# A nanobody against a MIP18 family-like protein

## The starting interface

The starting design is a 117-residue nanobody (VHH) that lies across two helical stretches of its target, a MIP18 family-like domain-containing protein from Lactobacillaceae. All structures and effects described here come from computation, not from experiment.

Target sequence: MIGEKMSDKEKEIYNALKTVIDPELTVNLVDLGFIYDIQVEDRTAIIKMTLTIMGCPLTELLNKEITTAVTFVPQIEKCKINLVWYPQWTPDKMSRAARLILGIH

Starting nanobody: QVQLQESGGGLVQPGGSLRLSCAASGSISSFDIVGWYRQAPGKQRELVAAIRIGGGASYADSVKGRFTISRDNAKNTVYLQMNSLKPEDTAVYYCTARPYDEPDNYWGQGTQVTVSS

Predicted complex (target, then binder):
């Protein structure tokens, strides 16, 4: 679970993902609540994440930006994105900062 | 072939400020993502701050609100403004950058920051 028992390397990856801005919502993926889990196996980071609409594919741009952010972290050579739809994303998964930016209560 | 050169480190008293600079040399035209890592004696390196060409920035929890990363894309230079410095901030600070369409980061040699009475 994000934020409970992340290793130091997973925290580095989590923080790097804050540099990735969703181009339509103009909020970073972490604050949007899109990142469900981060695991590191060898030199590969596995990012479990979702999007706002079930079945929506990850764009090439977003894939590239996530991969660049994740592999920016030392000793991480590869990024695997596991796009999931359960639990379903809702606006409640956004941080308070993100809800303020988007005007959602 | 690209070299990163940090400057601005030094000795400062607690509560003081420093501004680190990292300039790129060579033929790179822009960086996709740039950042600052630090390593204190006996500790692992930690990501302090990072910023993308599109403006997204992130900070480690330990420095949020005290440190600000910024970049001047025309000069291929990134800055780290460090305010309200604490002894815990004592470390070697490394600039790192990923140029667009390149697979690996470039690293600077590091600059020492010492916060001590």
């Amino acid at each position: 679970m994000i934020g409970e028992k992340m290793s130091d390397k997973e925290k580095e990856i989590y923080n790097a993902l804050k540099t990735v801005i969703d181009p339509e919502l103009t909020v970073n993926l972490v604050d949007l609540g899109f990142i469900y889990d981060i695991q590191v196996e060898d030199r590969t980071a596995i990012i479990k994440m979702t999007l706002t609409i079930m079945g929506c594919p990850l764009t090439e741009l977003l894939n590239k930006e996530i991969t660049t952010a994740v592999t920016f972290v030392p000793q991480i050579e590869k990024c695997k994105i596991n796009l999931v739809w359960y639990p379903q994303w809702t606006p409640d998964k956004m941080s308070r900062a993100a809800r303020l930016i988007l005007g959602i209560h | 072939q690209v070299q990163l050169q940090e400057s601005g480190g030094g000795l400062v008293q607690p509560g003081g400020s420093l501004r680190l600079s990292c300039a790129a040399s060579g033929s790179i035209s822009s960086f996709d993502i740039v950042g600052w890592y630090r390593q204190a004696p006996g500790k692992q390196r930690e990501l302090v701050a990072a910023i993308r060409i599109g403006g997204g920035a992130s900070y480690a929890d330990s420095v949020k609100g005290r440190f600000t990363i910024s970049r001047d894309n025309a000069k291929n230079t990134v800055y780290l403004q460090m305010n309200s410095l604490k002894p815990e901030d004592t470390a070697v600070y490394y600039c790192t950058a990923r140029p667009y369409d390149e697979p690996d980061n470039y690293w600077g040699q590091g600059t020492q920051v010492t916060v001590s009475s």

Residues are numbered sequentially along each chain, not by an antibody scheme. One target helix presents E12, N15, A16, K18 and T19, and the other presents K64, E65, T68, A69, T71 and F72, followed by P74 in a loop.

The binder's I33 in CDR1 and T96, R98 and N105 in CDR3 gather around target F72, while Y100 reaches target K64. From CDR2, R52 rests on target T19 and E65, and S58 meets N15 and K18. The framework also takes part: Y37 hydrogen-bonds to target E12, L47 lies against A16, and Y37 and W107 contact P74.

Every swap is in the binder, and each mutant is compared with the parent sequence, meaning the best design up to that point.

## The CDR loops against the two helices

The first mutant combines G35S in CDR1 with R52N and A57V in CDR2, and is predicted to be severely detrimental to binding. In the parent sequence, G35 and A57 only graze the target, while R52 lies on its T19 and E65. The mutant gives no reliable pose, so its contacts are unknown and no one swap can be blamed.

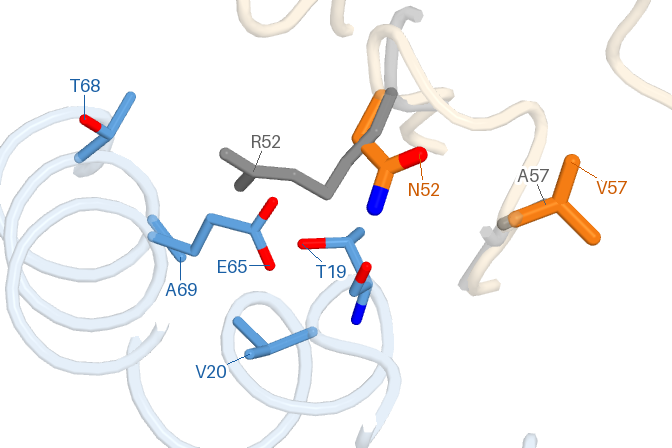
R52N and A57V are overlaid on the parent pose near target T19, V20 and E65, with old side chains in gray, new ones in orange and target residues in blue. The close-ups each come from a single predicted structure, whose polar contacts are dashed; the description keeps to bonds found in a majority of the models.

With R98I in CDR3, predicted affinity falls sharply, and the binder no longer settles into a credible pose. R98 lies against target T71 and F72 and hydrogen-bonds to both the side chain and the backbone of T71. Isoleucine is shorter and has no side-chain donor, which suggests that this site needs arginine's reach and polar tip.

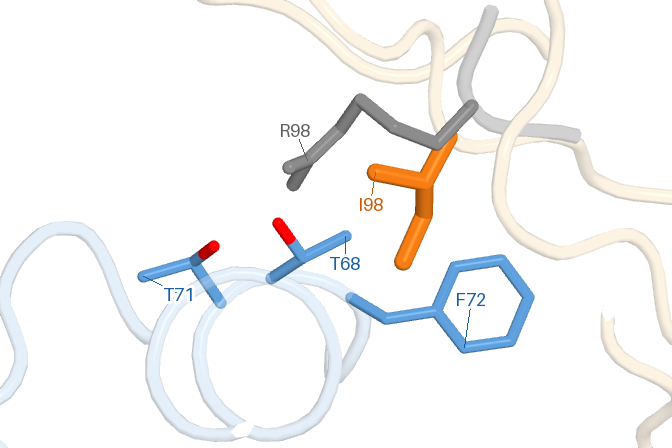
R98I is overlaid on the parent pose beside target T68, T71 and F72.

Together, I33L in CDR1 and D101S in CDR3 hardly alter predicted affinity. Leucine keeps the isoleucine's contacts with target T19 and F72 and adds A69, as befits an exchange of similar hydrophobic side chains. Serine gives up the aspartate's marginal contact with target K64. Binder D32 and R52 gain hydrogen bonds to target T68 and the T19 backbone, respectively, but with no net benefit the parent sequence stays.

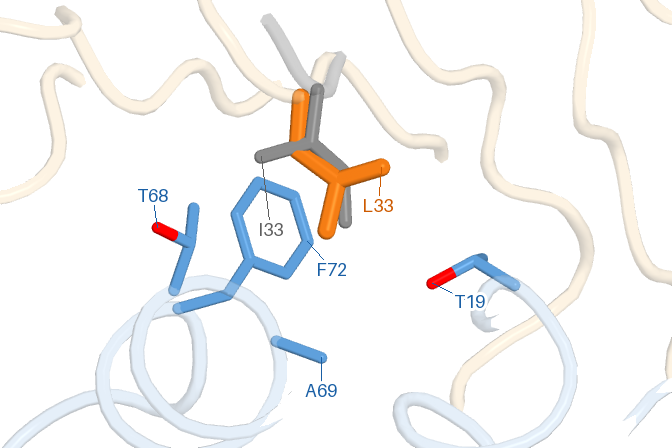
I33L is shown with target T19, T68, A69 and F72.

## The flanks near target K18 and K64

The next swap is S58F in CDR2, and the predicted outcome is essentially no change. Serine hydrogen-bonds to the backbone of target N15 and touches K18. Phenylalanine cannot form that bond but lies against both residues, so the added packing may repay the polar loss.

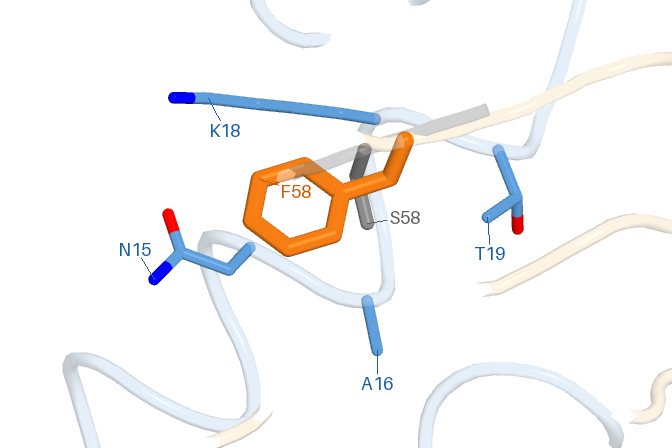
S58F is shown beside target N15, A16, K18 and T19.

For Y100W in CDR3, the prediction is no real difference. Tyrosine packs against target K64 and hydrogen-bonds to it, whereas tryptophan finds no lasting contact. Binder D32 gains a hydrogen bond to target T68. Either this compensates, or the tyrosine contributes little to begin with.

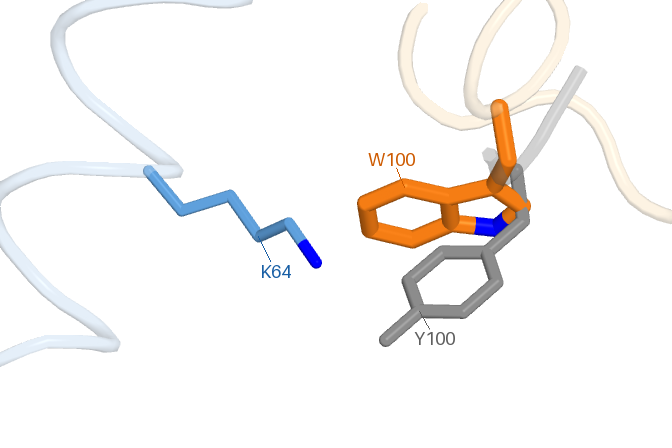
Y100W is shown next to target K64.

As far as predicted binding goes, the CDR2 pair G56L and S58Y is detrimental. Leucine packs against target I21, which glycine only brushes, and tyrosine trades the serine's hydrogen bond for packing on N15 and K18. Binder Q44 also gains a hydrogen bond to target D8. These contacts do not explain the decline. Since phenylalanine is tolerated at 58, the loss of a flexible glycine is a plausible cause, though the tyrosine hydroxyl cannot be cleared.

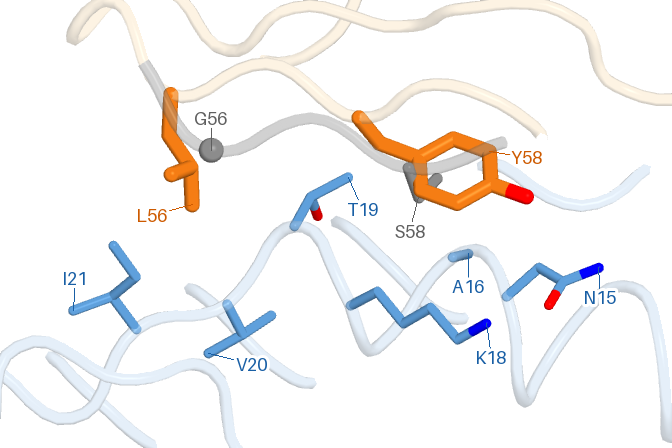
S58Y and G56L are shown near target N15, K18, T19 and I21.

With S58N and Y100R, predicted affinity drops steeply and no dependable pose emerges. The swaps replace the partners of target N15 and K18 on one flank and of target K64 on the other. Both positions accept other residues singly, so the trouble probably lies in what is introduced. Arginine may be repelled by target K64, but neither swap is tested alone.

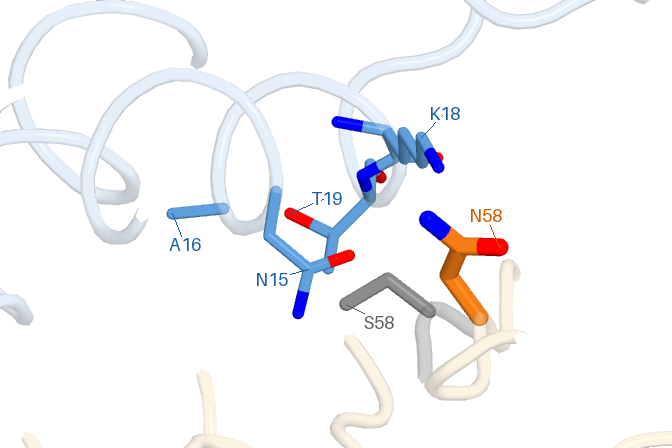
S58N is shown with target N15, A16, K18 and T19.

A50Y in CDR2, combined with Y100W, lowers predicted affinity. The small alanine scarcely reaches target T19 and F72, whereas tyrosine presses against T68, A69 and F72, and the whole pose shifts. Binder Y37 moves from target P74 to F72, and R52 leaves T19 and E65 for T68. W100 again has no stable contact. Because Y100W alone is neutral, the likely cause is a ring at 50 too bulky for the original fit.

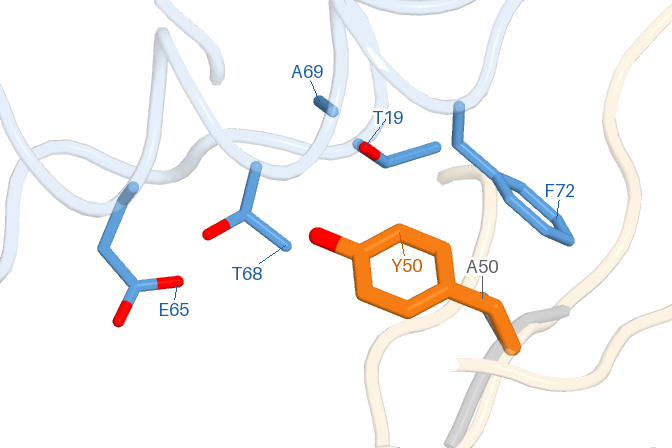
A50Y is shown near target T19, T68, A69 and F72, with the earlier binder overlaid on the new pose.

## The surface from target T19 to F72

Another mutant carries R52T, and its predicted binding is about unchanged. Threonine keeps the contact with target T19 but no longer reaches E65, while binder I33 picks up T68. An arginine near a glutamate looks valuable, yet this one appears dispensable.

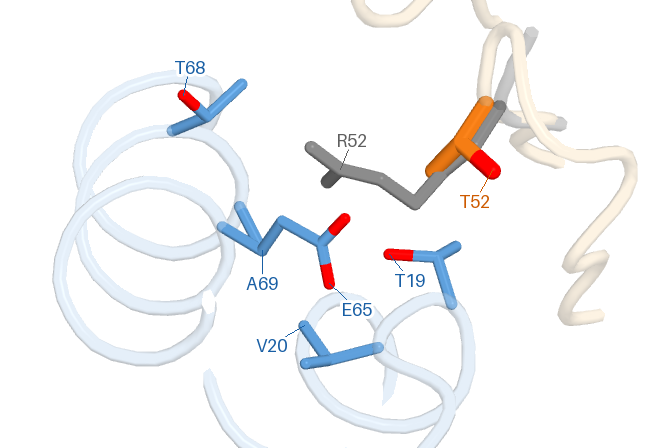
R52T is shown near target T19, V20 and E65.

For G56Q and S58D in CDR2 with T96H in CDR3, the prediction is much worse, with no trustworthy pose. The swaps remove a glycine near target T19 and I21, put a charge beside the N15 backbone, and enlarge a residue that sits against F72. Crowding at F72 is one possible cause, but the effects cannot be separated.

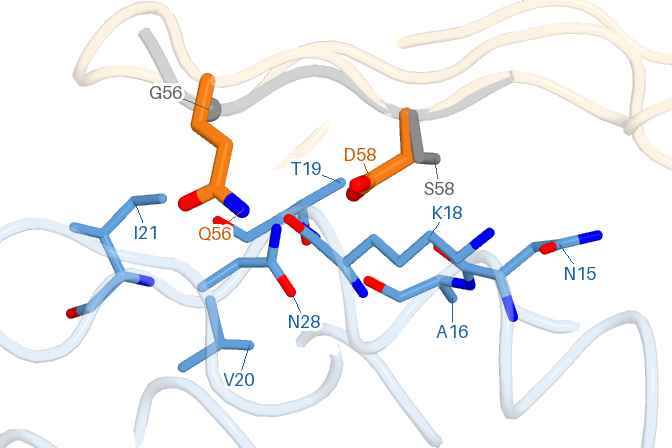
S58D and G56Q are overlaid on the parent pose near target N15, K18, T19 and I21.

The CDR3 pair R98L and N105T is expected to be highly detrimental to binding, and again the pose is uncertain. In the parent sequence, R98 hydrogen-bonds to target T71 and N105 to the backbone of F72, and both lie against F72. The result echoes R98I, so losing the arginine may be explanation enough. The share due to N105T is unknown.

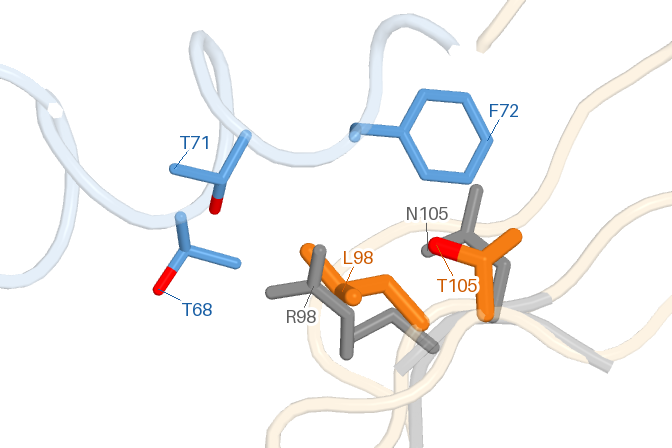
R98L and N105T are overlaid on the parent pose beside target T68, T71 and F72.

With R52S, predicted affinity rises. Serine gives up the arginine's contact with target E65, but stays against T19 and hydrogen-bonds to its backbone, while binder I33 gains A69. Threonine also has a hydroxyl but shows no such bond, so the unbranched serine may orient its own more easily. R52S is carried into the parent sequence.

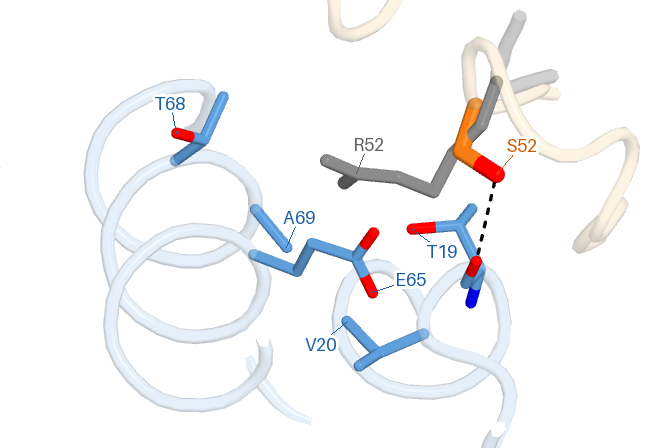
R52S is shown near target T19, V20 and E65.

## CDR1 and the edges of the interface

I28L in CDR1 increases predicted affinity, although neither side chain keeps any contact with the target. Elsewhere, binder D32 forms a salt bridge with target K64, and Y100 gains a backbone hydrogen bond to the same lysine. Binder Y37 switches its hydrogen bond from target E12 to the F72 backbone, and I33 loses A69. The effect is presumably indirect, perhaps through the shape of CDR1. The swap is kept.

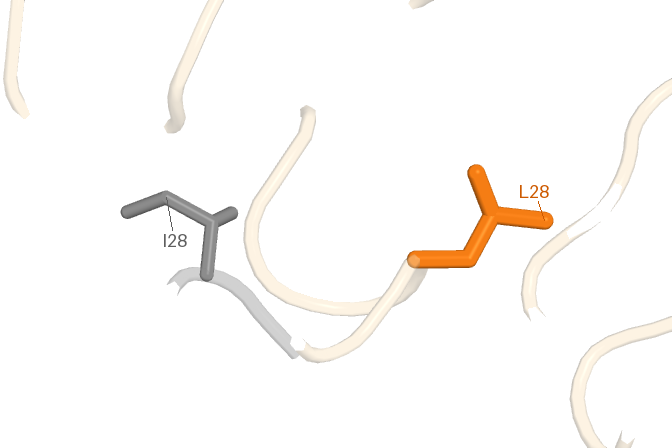
I28L is shown with the earlier binder overlaid on the new pose and no target residue close enough to draw.

The next mutant pairs D32Y in CDR1 with Y100L in CDR3, and the predicted outcome is an improvement. Tyrosine at 32 gives up the salt bridge with target K64 and lies against E65 and T68. Leucine at 100 loses the backbone hydrogen bond but packs on target K64 and E65, while binder D101 takes over the salt bridge. Lysine and glutamate have hydrocarbon stems, and covering these while keeping the lysine's charge paired may account for the gain. Both swaps are kept, with the credit shared.

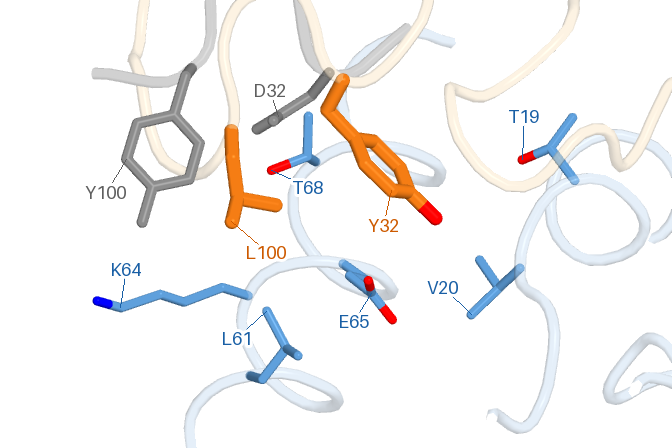
D32Y and Y100L are shown near target L61, K64, E65 and T68.

For G54S in CDR2, the prediction is little difference. Serine packs against target I21, which glycine hardly reaches, and binder S58 regains its hydrogen bond to the N15 backbone. However, binder L47 and A50 lose contact with target F72, and D61 loses a hydrogen bond to N15. Gains and losses seem to cancel, and the glycine stays.

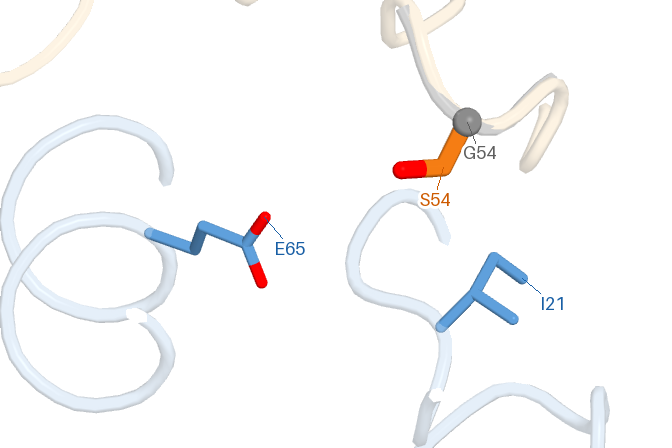
G54S is shown with target I21 and E65.

As far as predicted binding goes, A57Y in CDR2 with A97G and P99R in CDR3 is beneficial. Before and after, these positions only skim the target: 57 at K18 and T19, 97 at F72, and 99 at T68. Binder Y37 and L47 shift toward target E12, S58 hydrogen-bonds to the N15 backbone, and some contacts with F72 are lost. The swapped residues' own contacts do not explain the gain, which may come from altered loop geometry. All three enter the parent sequence.

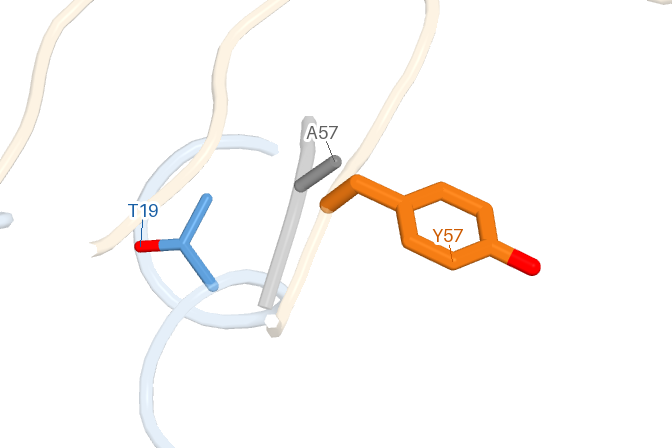
A57Y is shown next to target T19.

With G54P, R99F and L100F, predicted affinity stays about level. Proline packs against target I21, much as serine does at this position, and residue 99 remains at the fringe of T68. Phenylalanine at 100 keeps target K64 and E65 but trades T68 for L61. Binder D101 gains a backbone hydrogen bond to target T68, while I33 loses A69. The contacts appear redistributed rather than improved, and these swaps are not retained.

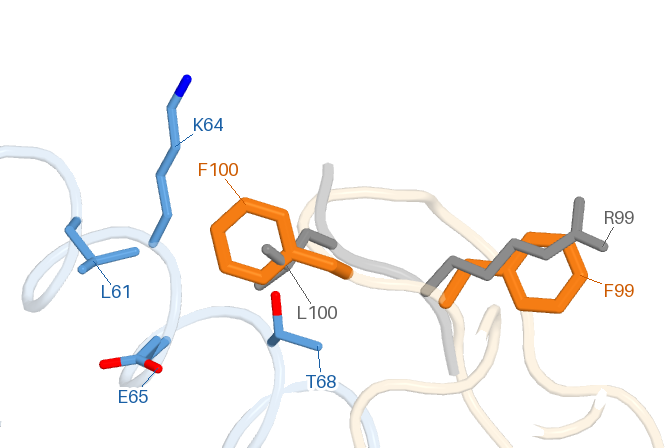
L100F and R99F are shown near target L61, K64, E65 and T68.

## The complete interface

The best design carries I28L, D32Y, R52S, A57Y, A97G, P99R and Y100L. It is predicted to bind far better than the starting nanobody, and its interface is modelled with confidence.

Final nanobody: QVQLQESGGGLVQPGGSLRLSCAASGSLSSFYIVGWYRQAPGKQRELVAAISIGGGYSYADSVKGRFTISRDNAKNTVYLQMNSLKPEDTAVYYCTGRRLDEPDNYWGQGTQVTVSS

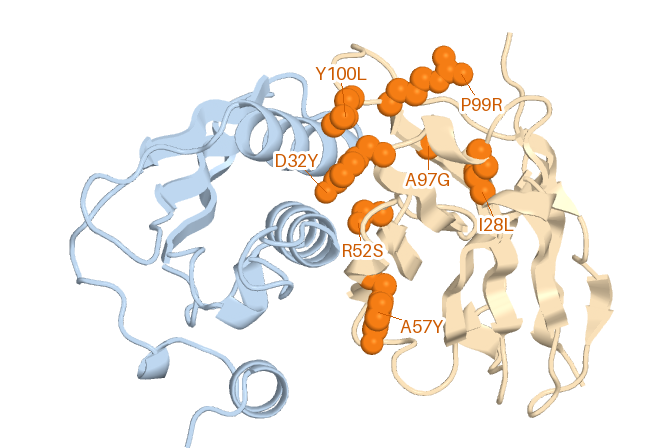
The whole final complex is shown with the target in pale blue, the binder in pale orange and the side chains that differ from the start as orange spheres.

## What this target wants from a binder

The predictions favor a close fit around target T71 and F72. Arginine at binder position 98 is the clearest requirement, supplying both packing and hydrogen bonds. An aliphatic residue at 33, together with Y37, T96 and N105, completes the surround of F72. Framework Y37, L47 and W107 extend the interface to target E12 and P74.

At target T19, the favored partner is a serine at 52 that can hydrogen-bond to the backbone. Position 58 accepts serine or phenylalanine against N15 and K18. Along target K64, E65 and T68, the models favor tyrosine at 32 combined with a hydrophobic residue at 100, with D101 pairing the lysine's charge. Residues with little or no contact, such as L28, can also matter.

The predictions argue against aliphatic replacements for R98 and a bulky ring at 50. More tentatively, since these swaps occur only in combinations, they discourage replacing G56, enlarging T96 or placing a positive charge at 100. Extra packing on target I21 brings no evident reward. One possible liability remains untested: the binder's own framework K64 sits near the like-charged K18 of the target.